The starting design was an 81-residue helical minibinder that laid its second and third helices against strands and loops of a bacterial Rieske domain-containing protein. Every structure and outcome described here was computed rather than measured.

Target: MSRENFHKACKVSELKEGVGKRVYLDDEEIAIFKVNEEIFALSNICPHQKARKIHEGFIEDHGVICPLHGWKFDLATGNLAPDRRGLKTYPLKIENGFVFVNVIKKELSW

Starting binder: SRDLRFMARERRKLRRLAEAVAGEPDEEAEHIRSSFRFLEGYYFRYLRALARGDERERRKVERIFRQRVAWIERLRRRRRQ

In silico complex, binder last:
């Protein structure tokens, strides 16, 4: 059973191509990117050292590179590799020119 | 080329900084060391792209290299005494 928990994150107009935006929604720090007109929401916390730097990352192809150690995460899945998890990703929707992010709180430990 | 000379110079400068803080535990020292590893990787990617005449890859790599140089410069300037 999934529970929706959408929060208004920002205006679409505030997003610049390839430039991350940090937002705080429901106690989660989230980085939002616009790349090739597509919008992605990922955890701002790089798992390597829990650095709050993903929004400062550099876009290469379909990924974001953490500026600290150069780990590259897929924008859509958050994965470091096809079978290696990396960053939490968040569903989102665009309504009336605003980005809304679904801050899902379900445990994924299994 | 002028861009290659710039990139080689920045790589050498950051290597010296990383060596100077080798073993230091603080956050800025780690950022300096990681930035050097990053720049070294992109520098050699640039050389490969240049050798292959892969203009799209060359421009992409140079952009990211320059973004990383600017990033570490801002970090070092900002709040460290």
């Amino acid at each position: 059973m999934s529970r929706e928990n959408f929060h208004k994150a920002c205006k679409v107009s505030e997003l610049k191509e390839g430039v991350g935006k940090r937002v705080y929604l429901d106690d989660e720090e989230i980085a939002i990117f616009k790349v090739n007109e597509e919008i992605f929401a990922l955890s701002n916390i790089c798992p390597h050292q829990k650095a709050r730097k993903i929004h400062e990352g550099f876009i290469e192809d379909h990924g974001v590179i953490c500026p600290l150690h150069g780990w590259k995460f897929d924008l859509a899945t958050g994965n470091l590799a096809p079978d290696r998890r990396g960053l939490k990703t968040y569903p989102l929707k665009i309504e009336n020119g605003f980005v809304f992010v679904n801050v899902i709180k379900k445990e994924l430990s299994w | 080329s002028r861009d290659l000379r710039f990139m080689a110079r920045e790589r050498r400068k950051l290597r010296r900084l990383a060596e100077a803080v080798a073993g230091e535990p603080d956050e800025e020292a780690e950022h300096i060391r990681s930035s050097f590893r990053f720049l070294e990787g992109y520098y050699f990617r640039y050389l490969r792209a240049l050798a292959r005449g892969d203009e799209r890859e060359r421009r992409k790599v140079e952009r990211i290299f320059r973004q990383r140089v600017a990033w570490i410069e801002r970090l070092r300037r900002r709040r460290r005494q």

Residues belong to the binder unless marked as the target's. On helix 2, Glu30, His31 and Ser34 met the target loop at Leu68 and His69, while Phe38 touched target Ile65 and Gly70. On helix 3, Gln67, Arg68 and Trp71 gathered around target Phe58. Tyr42, Arg45 and Lys60 made polar contacts with an acidic patch formed by target Glu60 and Asp61. Each variant was built on the best design so far, the incumbent, and compared with it.

The first substitution, p.Trp71Met, came out far behind in the prediction. Tryptophan had covered target Glu56, Phe58, Pro67 and Leu68 and hydrogen-bonded to the glutamate. Methionine gave no reliable binding pose, suggesting that a slim, flexible chain could not replace the broad ring.

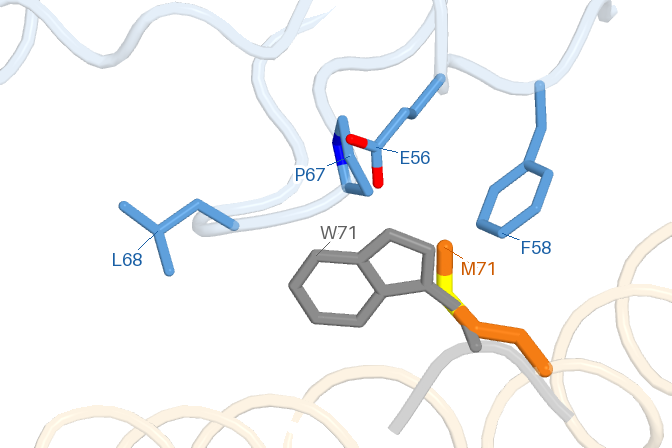
The p.Trp71Met site, old side chain gray and new orange, with target Glu56, Phe58, Pro67 and Leu68 in blue. Each close-up shows one of several predicted models, with close polar atoms joined by dashes; the text goes by what most predictions agree on, which may be fewer bonds.

Combining p.Glu30Pro, p.Phe38Leu and p.Tyr42Thr put the variant far behind, with its placement uncertain. Glu30 had touched target His69, and Tyr42 had hydrogen-bonded to target Glu60. Proline can disrupt a helix and threonine lacks tyrosine's reach, but no single substitution could be blamed.

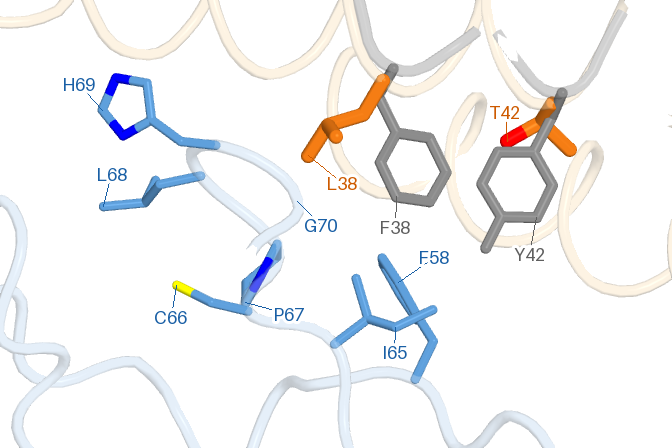
Substitutions p.Phe38Leu and p.Tyr42Thr, overlaid on the earlier pose near target Phe58, Ile65 and Gly70.

With p.Ile64Arg, the design fell far behind in the prediction. Isoleucine had rested against target Glu60. Arginine offered a complementary charge yet yielded no dependable complex, perhaps because it crowded a site already served by Arg45 and Lys60.

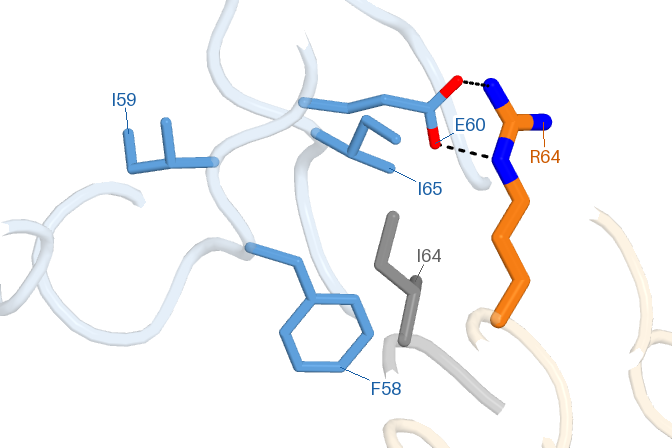
The p.Ile64Arg site beside target Phe58, Ile59 and Glu60.

The p.Gln67Trp variant came out behind. Glutamine had lain against target Phe58. Tryptophan could in principle stack on that ring, but the binder was no longer placed with confidence, so its bulk may have fitted poorly.

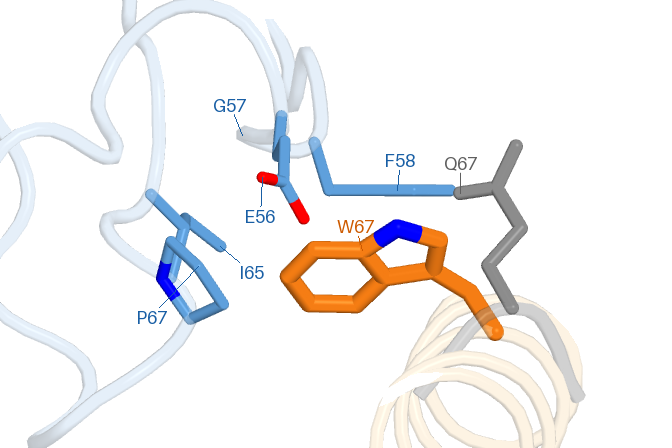
The p.Gln67Trp site with target Glu56, Phe58 and Pro67.

The prediction put p.Arg63Phe far behind. On helix 3, Arg63 had only grazed target Ile59, yet the variant lacked a reliable pose. So faint a contact did not explain the result.

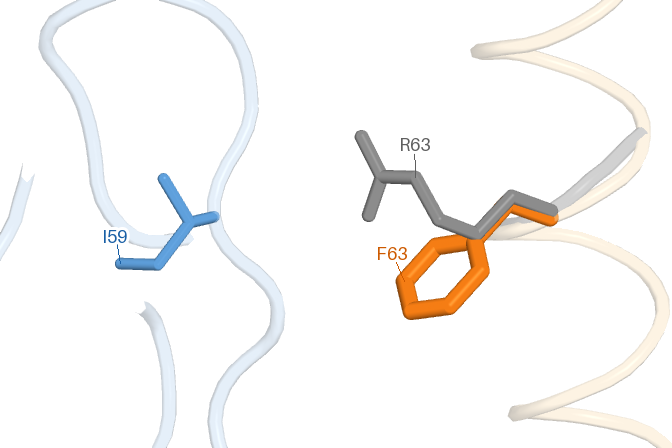
Substitution p.Arg63Phe, overlaid on the earlier pose beside target Ile59.

Next, p.Ile64Lys finished far behind the incumbent. Isoleucine's contact with target Glu60 again gave way to an uncertain complex. Together with the arginine result, this suggested that long, positive side chains suited the position poorly despite the nearby acid.

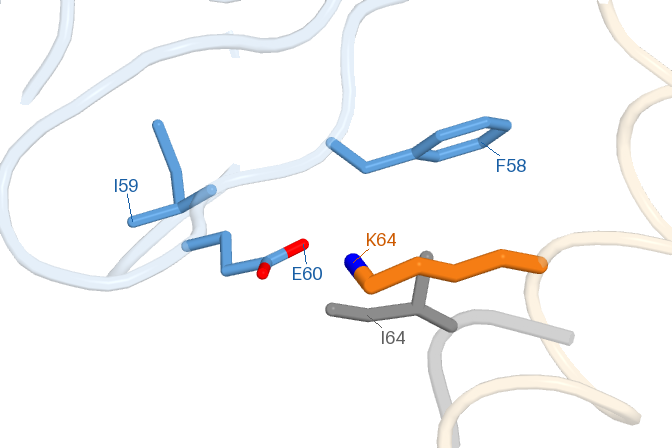
The p.Ile64Lys site with target Phe58, Ile59 and Glu60.

The variant carrying p.Lys60Tyr came out far behind. Lysine had formed salt bridges from helix 3 to target Glu60 and Asp61. Neutral tyrosine could make neither, which plausibly explained why no convincing pose emerged.

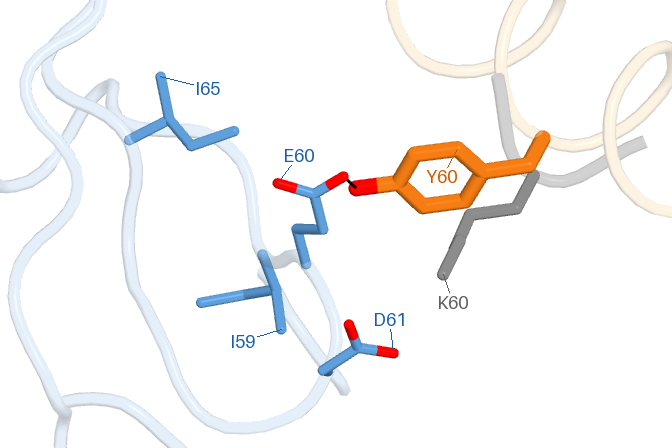
The p.Lys60Tyr site near target Glu60 and Asp61.

Together, p.Ser35Ala and p.Phe38Leu came out ahead in the prediction, and both were carried forward. Ser35 had lacked a steady contact, whereas alanine brushed target Pro67 and Leu68. Leu38 stayed on target Gly70 and exchanged target Ile65 for target Phe58 and Pro67. Elsewhere, Ser34 switched its hydrogen bond from the target's Leu68 backbone to its His69, and Arg78 gained a salt bridge to target Glu56. Better nonpolar fit or alanine's preference for helices may have helped, but neither substitution was tested alone.

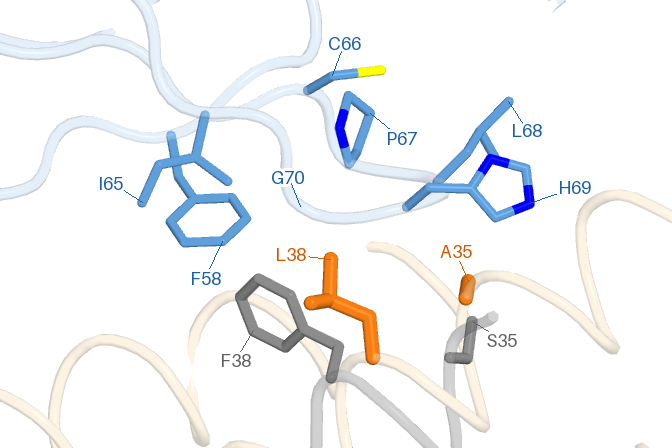
Substitutions p.Ser35Ala and p.Phe38Leu with target Phe58, Pro67, Leu68 and Gly70.

The combination of p.Tyr42Phe, p.Lys60Met and p.Ile64Val landed far behind the new incumbent, without a trustworthy pose. It removed the hydroxyl that bonded to target Glu60, erased the charge facing target Glu60 and Asp61, and shortened a side chain touching target Phe58. Roughly preserving shape was apparently not enough at this acidic patch.

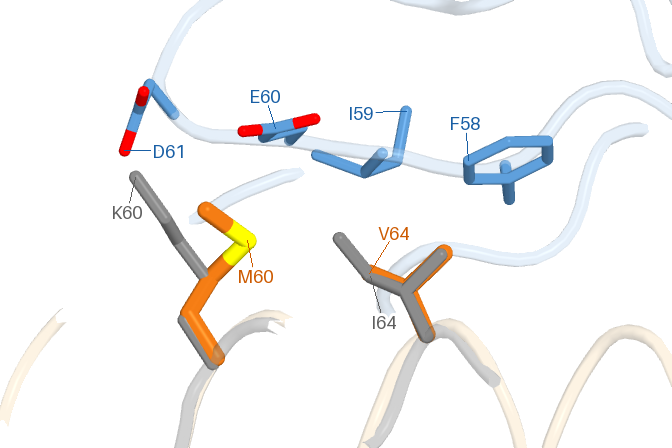
Substitutions p.Lys60Met and p.Ile64Val, overlaid on the earlier pose near target Phe58, Glu60 and Asp61.

On its own, p.Trp71Phe moved the design ahead and was kept. Phenylalanine gave up the hydrogen bond to target Glu56 but still lay against target Glu56, Pro67 and Leu68. The aromatic surface therefore seemed to matter more than that bond.

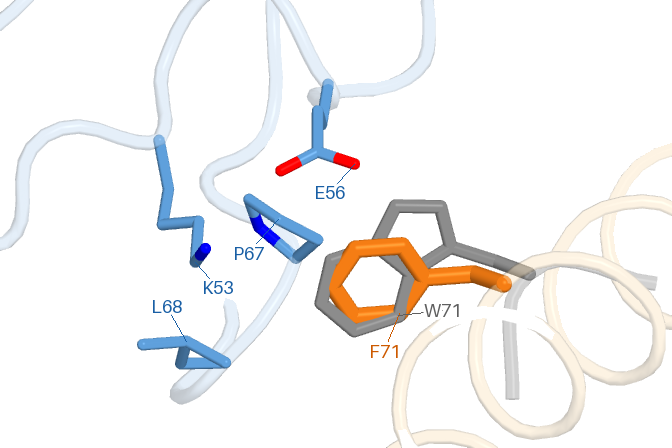
The p.Trp71Phe site with target Lys53, Glu56, Pro67 and Leu68.

Pairing p.Ser34Tyr with p.Phe71Glu left the variant far behind in the prediction, with no dependable placement. Tyrosine added bulk where serine had met target Leu68 and His69, and glutamate put a negative charge where the ring had touched target Glu56. Crowding, repulsion or both could have been responsible.

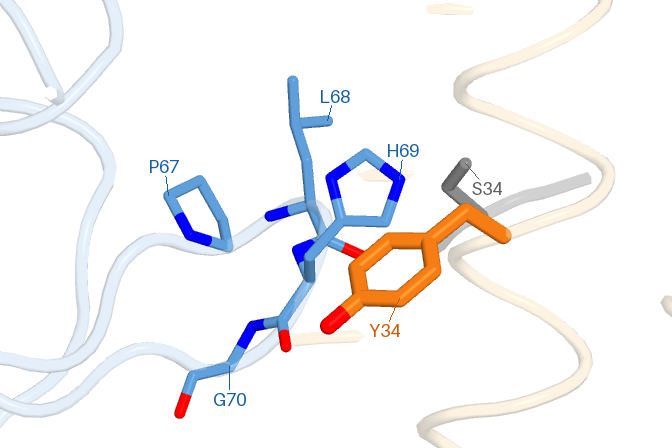
Substitution p.Ser34Tyr, overlaid on the earlier pose near target Leu68 and His69.

The p.Phe71His variant came out far behind. Histidine held none of phenylalanine's target contacts steadily, and Ser34 also lost its hold on target His69. A smaller, polar ring was probably a poor partner for the target's nonpolar Pro67 and Leu68.

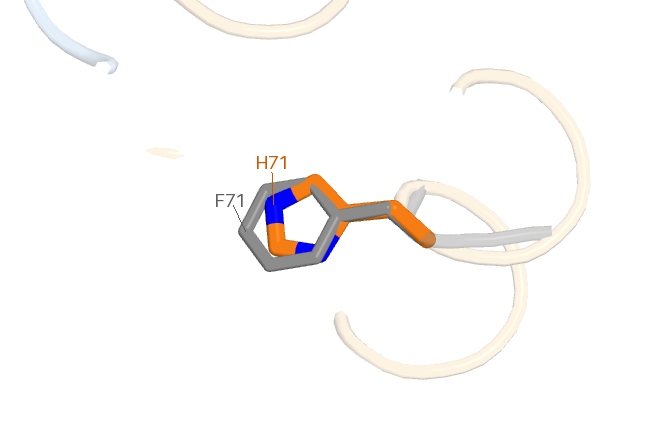
The p.Phe71His site, with the old binder laid onto the new pose.

With p.Ser34Asn, the design dropped behind. Asparagine kept the hydrogen bond to target His69 but lost serine's packing against target Leu68 and His69. Leu38 shifted onto those two residues and off target Phe58 and Pro67, as though the larger side chain had displaced helix 2.

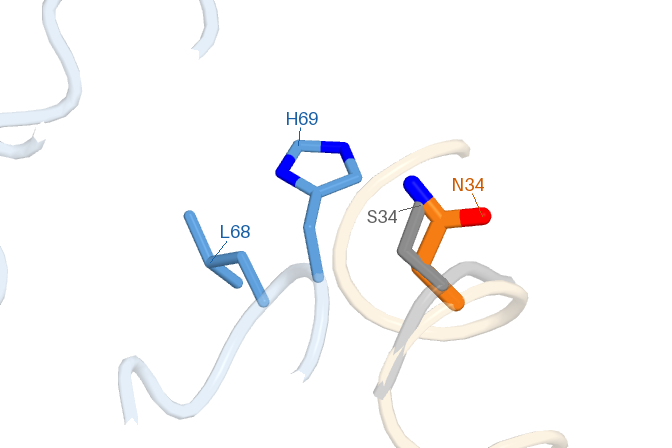
The p.Ser34Asn site beside target Leu68 and His69.

A variant combining p.Lys60Tyr, p.Arg74Asn and p.Arg78Lys finished far behind and could not be placed reliably. Both helix 3 arginines had formed salt bridges to target Glu56. Because p.Lys60Tyr had already done badly alone, their importance remained unresolved.

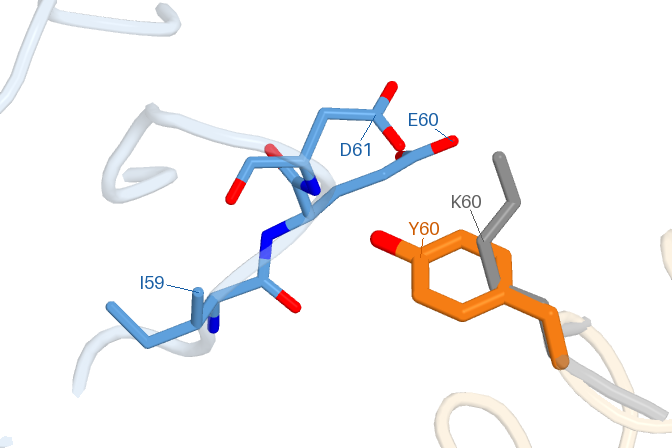
Substitution p.Lys60Tyr, overlaid on the earlier pose near target Ile59, Glu60 and Asp61.

The prediction placed p.Ser34Ala ahead, and it joined the incumbent. Alanine lost the hydrogen bond to target His69 but stayed against target Leu68 and His69, the reverse of asparagine's trade. Close fit by a small, helix-favoring residue appeared to be worth more than the bond.

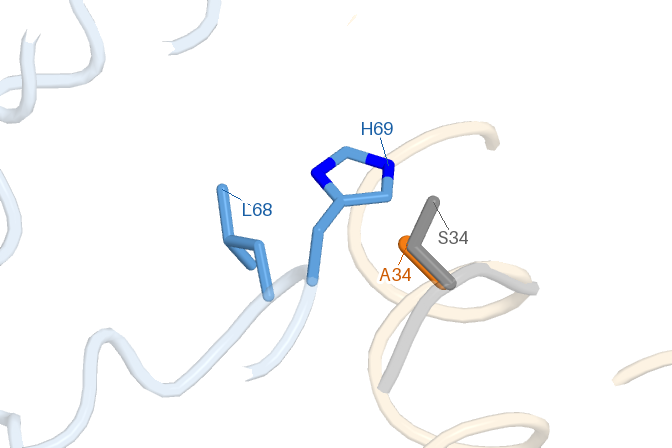
The p.Ser34Ala site with target Leu68 and His69.

Introducing p.Ala34Val, p.Leu38Thr and p.Arg63Ser set the design behind. Valine retained alanine's contacts, and Ser63 had no steady target partner. Threonine traded leucine's packing on target Phe58, Pro67 and Gly70 for a hydrogen bond to the target's Leu68 backbone, while Tyr42 and Lys60 lost their polar links to target Glu60. The new bonding may not have repaid these losses, though the substitutions were not separated.

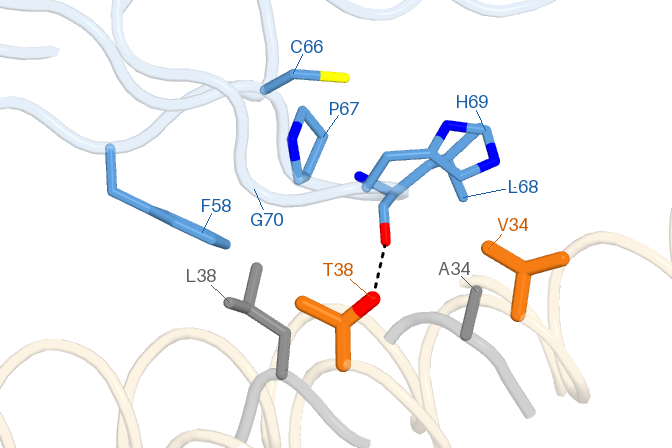
Substitutions p.Ala34Val and p.Leu38Thr with target Phe58, Pro67, Leu68 and His69.

The p.Leu14Tyr variant came out about level and was not retained. Neither side chain made steady contact with the target from this position on helix 1, consistent with the lack of effect.

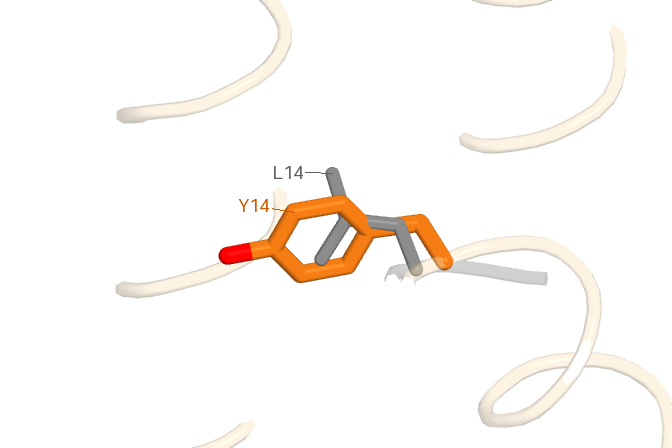
The p.Leu14Tyr site, with no target residue near enough to draw.

Jointly, p.Glu62Ala, p.Ile64Thr and p.Arg68Met came out ahead in the prediction, and all were kept. Position 62 had no steady target contact before or after. Thr64 and Met68 both remained on target Phe58, although threonine lost isoleucine's contact with target Glu60. Gln67 returned to target Phe58 as Leu38 and Tyr42 left it, and Lys60 lost its salt bridge to target Glu60. Methionine may have suited the aromatic surface better than arginine, but these mixed changes identified no single cause.

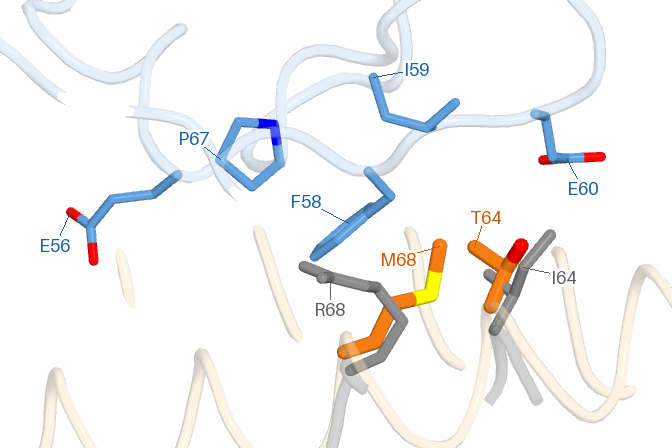
Substitutions p.Ile64Thr and p.Arg68Met near target Phe58, Glu60 and Pro67.

The substitution p.Phe71Leu came out behind the incumbent. Leucine still touched target Glu56, Phe58 and Pro67 but no longer reached target Lys53 or Leu68, and Arg74 lost its salt bridge to target Glu56. Hydrophobicity without a broad ring seemed insufficient to span this patch.

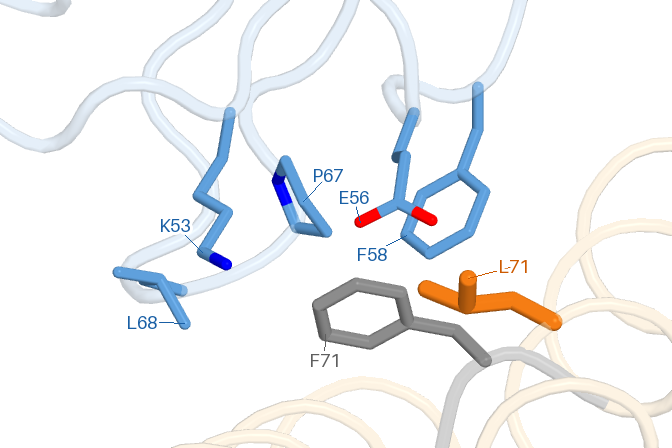
The p.Phe71Leu site with target Lys53, Glu56, Phe58, Pro67 and Leu68.

The best design overall carried p.Ser34Ala, p.Ser35Ala, p.Phe38Leu, p.Glu62Ala, p.Ile64Thr, p.Arg68Met and p.Trp71Phe. It came out far ahead of the start in the prediction, with a confidently modelled interface.

Final binder: SRDLRFMARERRKLRRLAEAVAGEPDEEAEHIRAAFRLLEGYYFRYLRALARGDERERRKVARTFRQMVAFIERLRRRRRQ

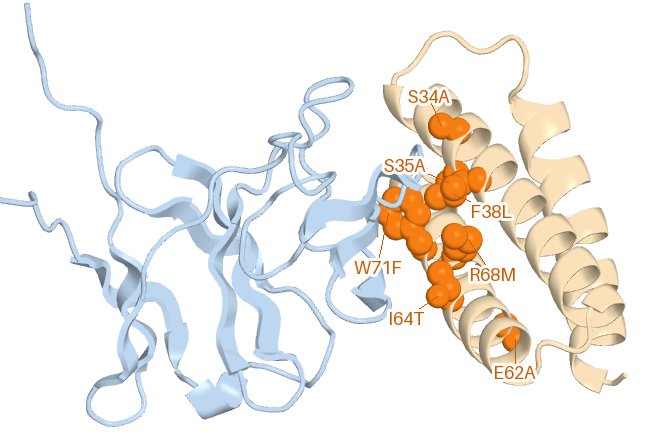
The final complex, with the target pale blue, the binder pale orange and the substituted side chains as orange spheres.

The predictions favored a binder that covered the target's Phe58 and its Pro67 to His69 loop with well-fitted, mostly nonpolar side chains. The clearest preferences were a hydrophobic aromatic ring at binder position 71, best as phenylalanine, and a small residue at 34, best as alanine. Each improved the prediction while giving up a hydrogen bond. Ala35, Leu38, Thr64 and Met68 were supported only in combination.

Around that center, the favored design met target Glu60 with Tyr42 and Arg45, target Asp61 with Lys60, and target Glu56 with Arg74 and Arg78, although only Lys60 was tested alone. The predictions argued against methionine, leucine or histidine at binder position 71, asparagine at 34, tyrosine at 60, long positive side chains at 64, phenylalanine at 63 and tryptophan at 67.